# A helical minibinder against a putative pre-16S rRNA nuclease

The surface covered by the binder joined an exposed strand edge to a largely nonpolar patch between helices, with charged side chains around the rim. It belonged to a putative pre-16S rRNA nuclease from Bacteroidota. All structures and binding effects described here were computed, and none was measured.

Target sequence: MARILAIDYGTKRVGVAVTDPLGMIAGALATVETPRIFDFLNEYLKVNDCNRLVIGYPLTLRNEPAEVTREIDRFIERFASLYPYIEVIKYDERFTSKLAFDTILASGIGRRKRRDKAVIDRISATIILQNYLESISV

Starting binder, 92 residues: MSEREERVLEAAIRAKGKIVRFLLENPEFVRSYFGVSPRTSEDDLDEFIFISGVVVGIVYHEKHGLSEEFLRELVRELAREVRAFREARRRQ

In the starting model, the binder's third helix ran from the target's strand at Ala26 to Leu29 across Ile104, Ile123 and Ile127. Its second helix lay by the target's Thr19 and Asp20, and its fourth followed the target from Leu99 to Ile109. A script chose the swaps, and each variant was built on and compared with the template, meaning the best design up to that point.

## p.Phe48Met and p.Ser52Thr

The variant carrying p.Phe48Met and p.Ser52Thr was predicted to bind more tightly and became the template. Both positions faced the target's strand from the third helix. Met48 kept the phenylalanine's contacts with Gly27 and Ala28 but gave up Leu29. Ser52 had hydrogen-bonded to the target's Ala26 backbone, whereas Thr52 bonded to that of Ala28 and rested against Gly27. Threonine offers a methyl group beside its hydroxyl, which may suit an exposed backbone, although neither swap was tested alone.

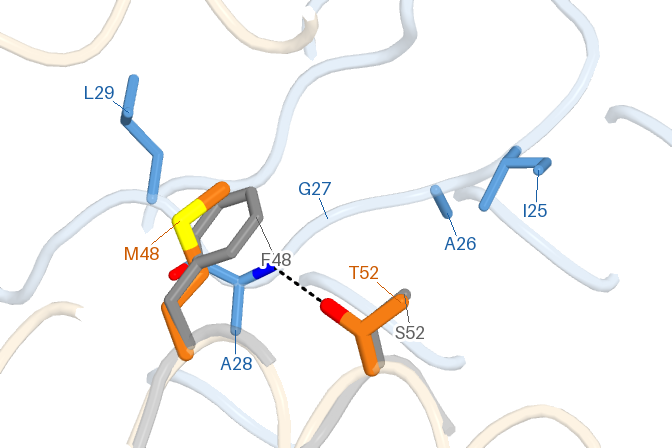
The p.Phe48Met and p.Ser52Thr swaps beside target residues Ile25 to Leu29, with old side chains gray, new ones orange and the target blue. The close-ups each come from a single predicted structure, whose polar contacts are dashed; only those that persist from model to model count as bonds in the text.

## p.Asp43Ser, p.Phe50Leu and p.Leu71Val

Together, p.Asp43Ser, p.Phe50Leu and p.Leu71Val were predicted to diminish binding. In the third helix, Leu50 still met the target's Ile109, while Ser43 lost a marginal approach to Arg112. In the fourth, the shorter Val71 no longer reached the target's Leu99 and Ala100. The binder's Thr52 also left the strand, so the cost may have been spread widely.

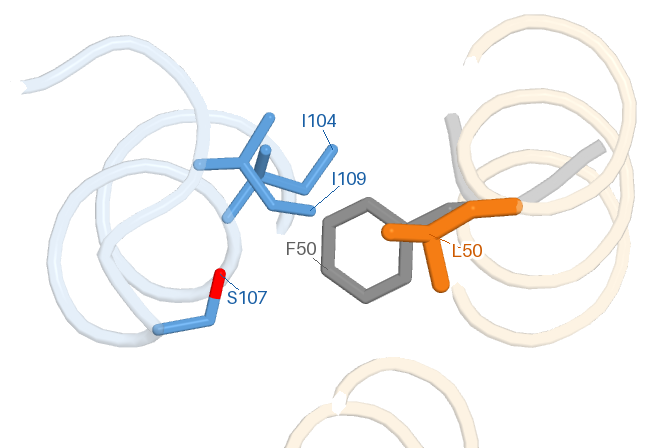
The p.Phe50Leu swap with target Ile104, Ser107 and Ile109.

## p.Phe34Met, p.Phe50Met and p.Lys63Arg

A variant with p.Phe34Met, p.Phe50Met and p.Lys63Arg was predicted to bind far worse. The second helix's Phe34 had covered the target's Val18, Thr19, Ile25 and Gly27; methionine touched Thr19 and Asp20, perhaps lacking the breadth of a ring. Met50 retained the target's Ile109. Arg63 still lay against the target's Glu134, but exchanged the salt bridge for a hydrogen bond to the Asn131 backbone.

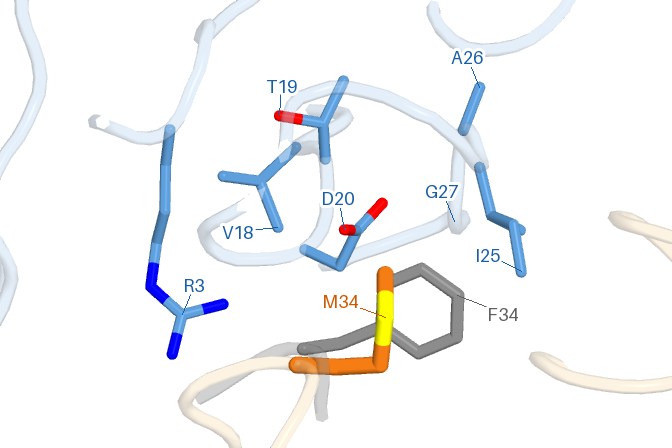
The p.Phe34Met swap with target Val18, Thr19, Asp20, Ile25 and Gly27.

## p.Tyr33Pro and p.Val75Glu

Combining p.Tyr33Pro with p.Val75Glu was predicted to diminish binding greatly, and no reliable complex emerged. Tyr33 had lain against the target's Asp20 and Ile25, its backbone bonded to Arg3, while Val75 had met Thr103 and Ile104. Proline can distort a helix, and glutamate is costly to bury against nonpolar groups. Either could have been responsible.

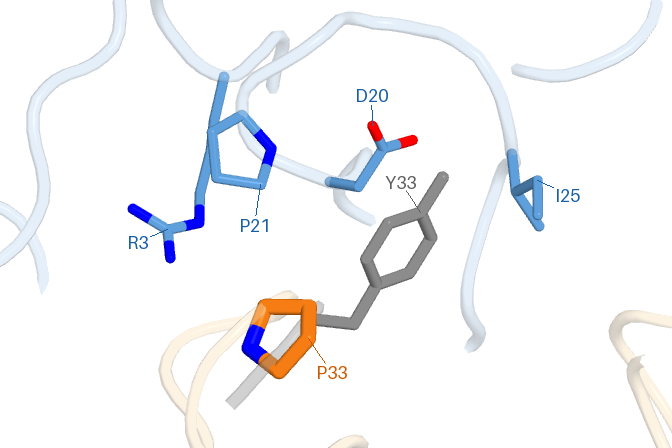
The p.Tyr33Pro swap with target Arg3, Asp20, Pro21 and Ile25.

## p.Phe50Arg and p.Ala79Tyr

With p.Phe50Arg and p.Ala79Tyr, the binder was predicted to bind much more weakly. Both original residues had touched Ile109 in a target loop. Arg50 kept that contact, but Tyr79, in the fourth helix, met the target's Ser107 instead. The binder's Thr52 also shifted its hydrogen bond to the target's Ala26, suggesting that extra bulk or charge by the loop had displaced the binder.

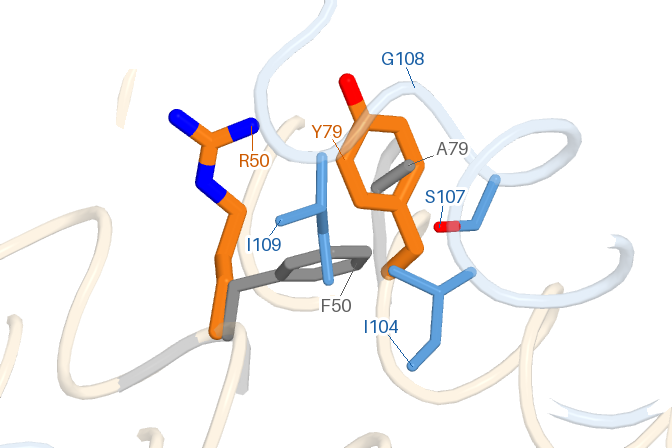
The p.Phe50Arg and p.Ala79Tyr swaps with target Ile104, Ser107, Gly108 and Ile109.

## p.Asp43Glu and p.Glu47Lys

The pair p.Asp43Glu and p.Glu47Lys was predicted to bind far worse. From the third helix, Glu47 had formed salt bridges with the target's Arg112 and Arg122 and touched Gly110. Lys47 only grazed Arg115 and Arg122, and Glu43 traded a faint contact with Arg112 for one with Arg115. Placing a positive charge among the target's arginines was the likeliest cause.

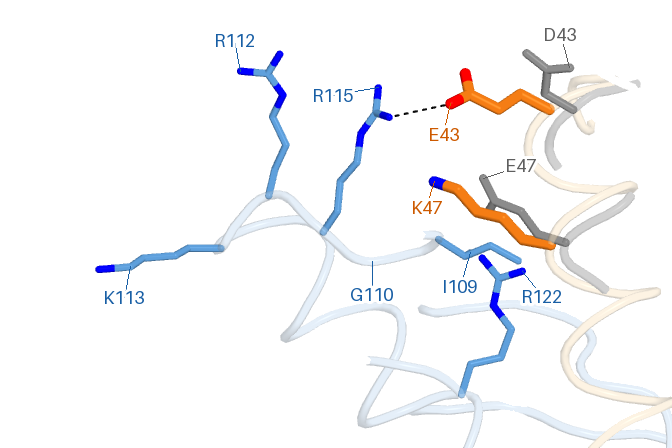
The p.Glu47Lys and p.Asp43Glu swaps with target Gly110, Arg112, Arg115 and Arg122.

## p.Thr52Ser and p.Val75Ala

Introducing p.Thr52Ser and p.Val75Ala was predicted to diminish binding. The restored serine bonded to the target's Ala26 backbone again, giving up Gly27 and Ala28. Ala75 merely brushed the target's Thr103 and Ser107, where valine had sat firmly on Thr103 and Ile104. Each swap removed a branched side chain, and either loss of packing could have mattered.

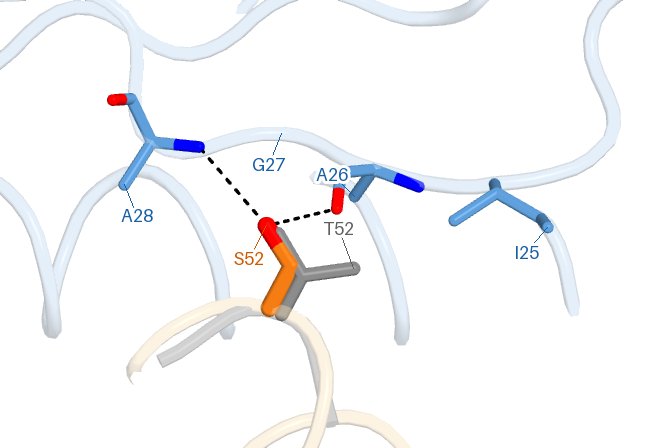
The p.Thr52Ser swap with target Ile25, Ala26, Gly27 and Ala28.

## p.Phe34Tyr, p.Leu71Ile and p.Arg72Ala

The variant with p.Phe34Tyr, p.Leu71Ile and p.Arg72Ala was predicted to bind about as well as the template, which was retained. Tyr34 covered nearly the same target surface as phenylalanine, with Ala26 replacing Ile25. Ile71 drew back from the target's Leu99 and Ala100, while neighboring Ala72 settled against Leu99 and Thr103. The changes may have been individually mild or may have offset each other.

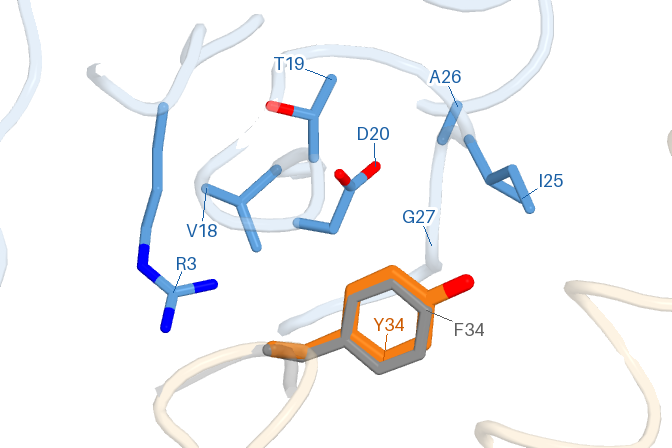
The p.Phe34Tyr swap with target Val18, Thr19, Ile25, Ala26 and Gly27.

## p.Phe34Tyr, p.Glu47Asp and p.Phe50Thr

When p.Phe34Tyr came with p.Glu47Asp and p.Phe50Thr, the design was predicted to bind more weakly. Tyr34 behaved as before, which cast suspicion on its companions. The shorter Asp47 paired with the target's Arg115 and Arg122 but lost Arg112 and Gly110. Thr50 still touched the target's Ile109, though the binder's Val82 no longer did, hinting at a looser fit around that loop.

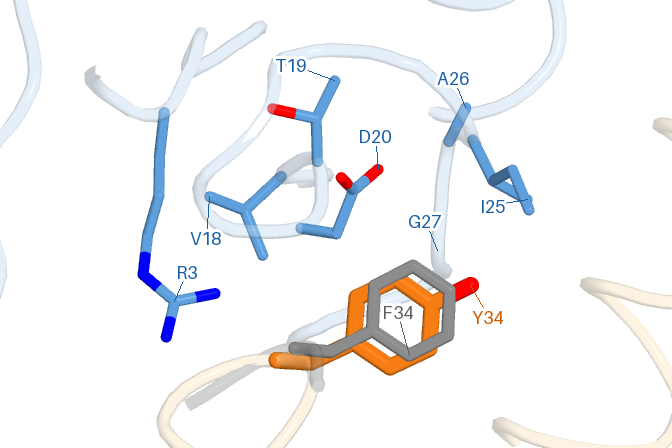
The p.Phe34Tyr swap beside target Val18, Thr19, Ala26 and Gly27.

## p.Lys63Val and p.Arg72Asn

The swaps p.Lys63Val and p.Arg72Asn gave a design predicted to bind worse. Val63, short and uncharged, could not replace the salt bridge from the third helix to the target's Glu134. Asn72 improved on arginine's glancing contacts, touching the target's Leu99 and hydrogen-bonding to Thr103. The lost ion pair may have outweighed that gain.

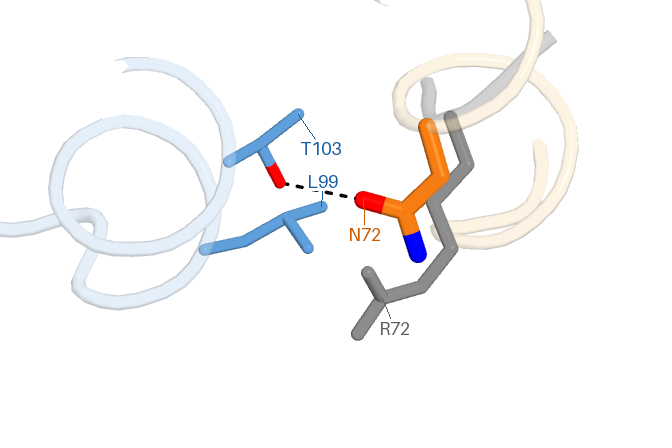
The p.Arg72Asn swap with target Leu99 and Thr103.

## p.Ser32Glu, p.Glu62Ile and p.Lys63Ala

A large drop in binding was predicted for p.Ser32Glu, p.Glu62Ile and p.Lys63Ala together. Glu32 kept the backbone hydrogen bond to the target's Arg3, and Ile62, like the glutamate, only skimmed the region around Phe95. Ala63 lost the target's Glu134. The binder's Leu71 and Val75 also slipped from the target's Ala100 and Ile104, so the salt bridge may have been only part of the cost.

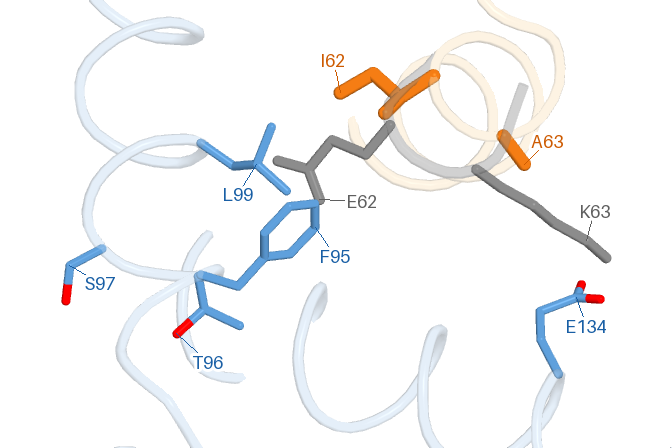
The p.Glu62Ile and p.Lys63Ala swaps with target Phe95, Ser97, Leu99 and Glu134.

## p.Phe34Leu and p.Ile51Val

The variant bearing p.Phe34Leu and p.Ile51Val was predicted to bind much more weakly. Leu34 kept its backbone bond to the target's Tyr44 and its contact with Gly27, but surrendered Val18, Thr19 and Ile25. Val51, in the third helix, retained the target's Ala28 and Ile123. As with methionine, the result suggested that position 34 needed a ring, though the smaller valine may have contributed.

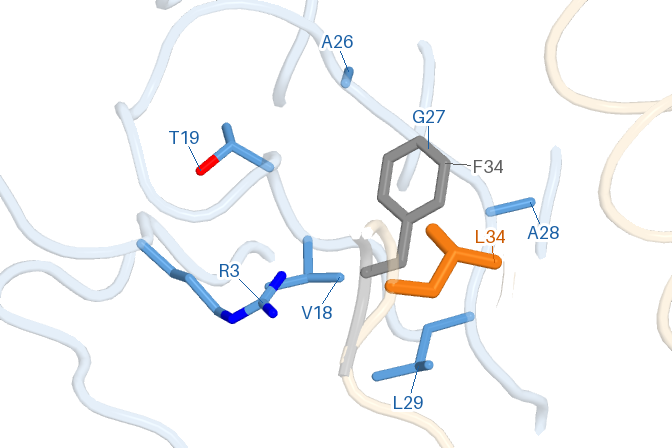
The p.Phe34Leu swap with target Val18, Thr19 and Gly27.

## p.Arg39Ile, p.Ile58Glu and p.Leu71Ile

With p.Arg39Ile, p.Ile58Glu and p.Leu71Ile, the design was predicted to bind far worse, and its placement on the target was uncertain. Arg39, in a binder loop, had formed a salt bridge with the target's Glu43. Ile58 had sat loosely by the target's Ala100 and Ile104, an unpromising place for a carboxylate. Since Ile71 had been tolerated earlier, the other swaps were the stronger suspects.

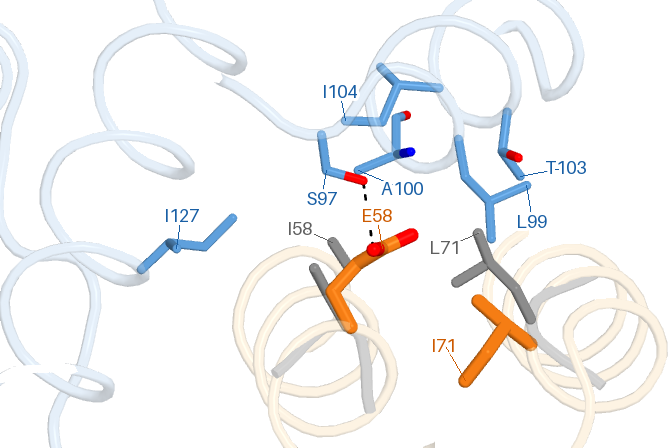
The p.Ile58Glu and p.Leu71Ile swaps with target Leu99, Ala100, Thr103 and Ile104.

## p.Gly35Leu and p.Leu71Phe

Pairing p.Gly35Leu with p.Leu71Phe was predicted to diminish binding sharply and left no dependable model of the complex. Gly35 had sat in a binder loop near the target's Arg3, Tyr44 and Asn48, and Leu71 had met Leu99 and Ala100. Both swaps added bulk, and leucine might also have disfavored a turn accessible to glycine.

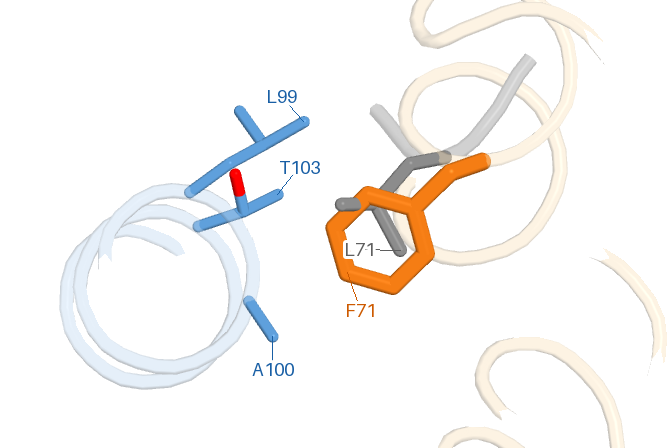
The p.Leu71Phe swap with target Leu99, Ala100 and Thr103.

## p.Glu47Asp and p.Arg83Tyr

The combination of p.Glu47Asp and p.Arg83Tyr was predicted to bind more weakly. This time Asp47 formed no salt bridge and only approached the target's Arg122. In the fourth helix, Tyr83 hydrogen-bonded to the target's Gly108 backbone, where arginine had bonded to that of Ser107. Both Asp47 variants had lost Gly110 and Arg112, suggesting that reach mattered as well as charge.

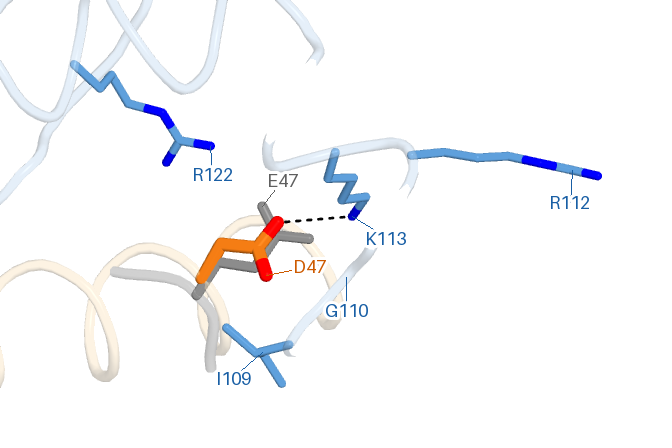
The p.Glu47Asp swap with target Gly110, Arg112 and Arg122.

## p.Met48Ile, p.Val54Gly and p.Glu68Arg

Jointly, p.Met48Ile, p.Val54Gly and p.Glu68Arg were predicted to boost binding, and this variant became the template. The swapped residues' own contacts did not explain the gain: Ile48 kept the target's Ala28 but lost Gly27, Gly54 largely relinquished Ile104, and Arg68 touched Leu99 as glutamate had. Nearby, however, the binder's Phe50, Ile51 and Val55 gained the target's Ser107, Thr126 and Ile104, respectively. Removing the valine may have let the third helix settle closer, but no variant isolated that effect.

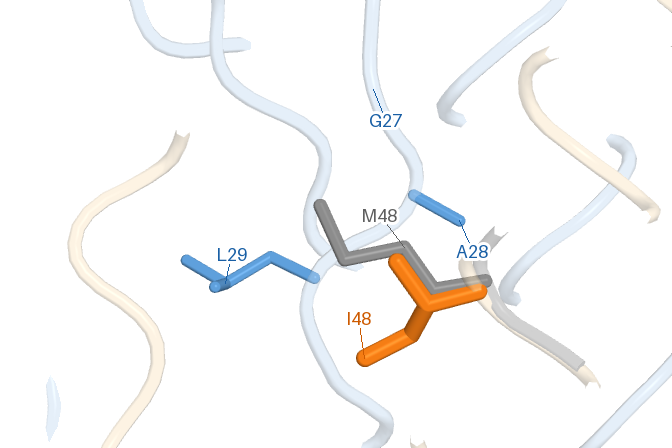
The p.Met48Ile swap with target Gly27, Ala28 and Leu29.

## p.Phe50Leu, p.Arg72Lys and p.Arg83Lys

Adding p.Phe50Leu, p.Arg72Lys and p.Arg83Lys yielded a design predicted to bind far worse. Phe50 had come to span the target's Ile104, Ser107 and Ile109, whereas leucine reached only Ile109. Lys72 preserved contact with the target's Thr103, but Lys83 lost both Ile109 and the Ser107 backbone bond. Flat aromatic and guanidinium groups seemed to fit this loop better than their conservative substitutes.

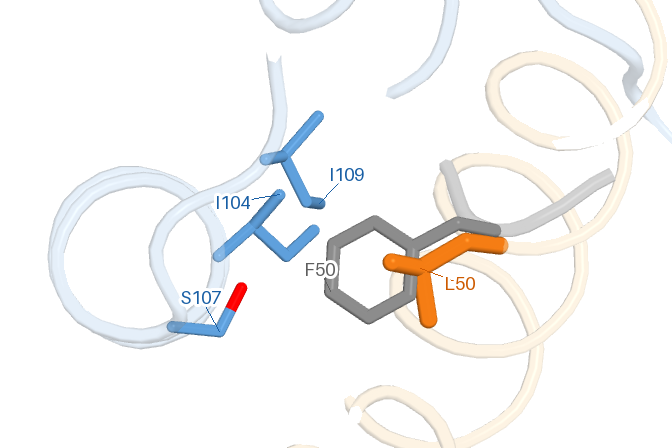
The p.Phe50Leu swap with target Ile104, Ser107 and Ile109.

## The resulting design

The best design carried p.Phe48Ile, p.Ser52Thr, p.Val54Gly and p.Glu68Arg relative to the start. It was predicted to bind better than the starting binder, and its interface was modelled with confidence.

Final sequence: MSEREERVLEAAIRAKGKIVRFLLENPEFVRSYFGVSPRTSEDDLDEIIFITGGVVGIVYHEKHGLSREFLRELVRELAREVRAFREARRRQ

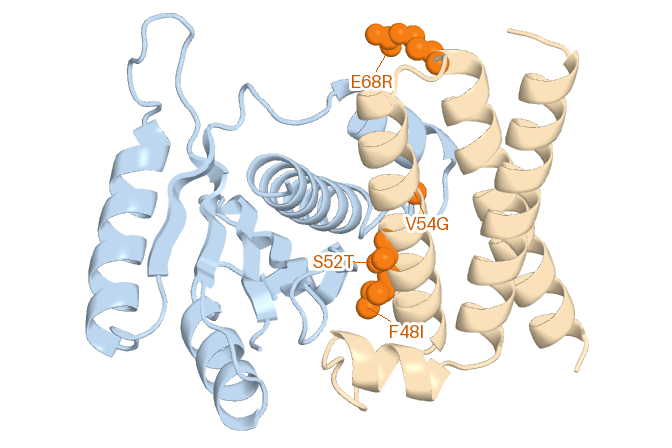
The whole final complex, with the target pale blue, the binder pale orange and side chains that differ from the start as orange spheres.

## What the target wants from a binder

Because swaps always came in groups, these preferences were inferences. Along the target's strands, the predictions favored an aromatic ring at binder position 34, over Val18, Thr19 and Gly27, and threonine at 52, bonded to the Ala28 backbone. Isoleucine at 48 also sat against Ala28.

On the target's helical patch, they favored nonpolar side chains at binder positions 51, 55, 58, 71 and 75, with glycine at 54 possibly making room. The target's Ile109 was best served by the binder's Phe50, a small Ala79, Val82 and Arg83.

At the rim, the predictions favored complementary charges: binder Glu47 toward the target's Arg122 and Arg112, binder Lys63 toward Glu134, and, less certainly, binder Arg39 toward Glu43. They argued against a positive or shortened side chain at binder position 47, loss of the ring at 34 or 50, acids at 58 or 75, proline at 33, and added bulk at 35, 71 or 79.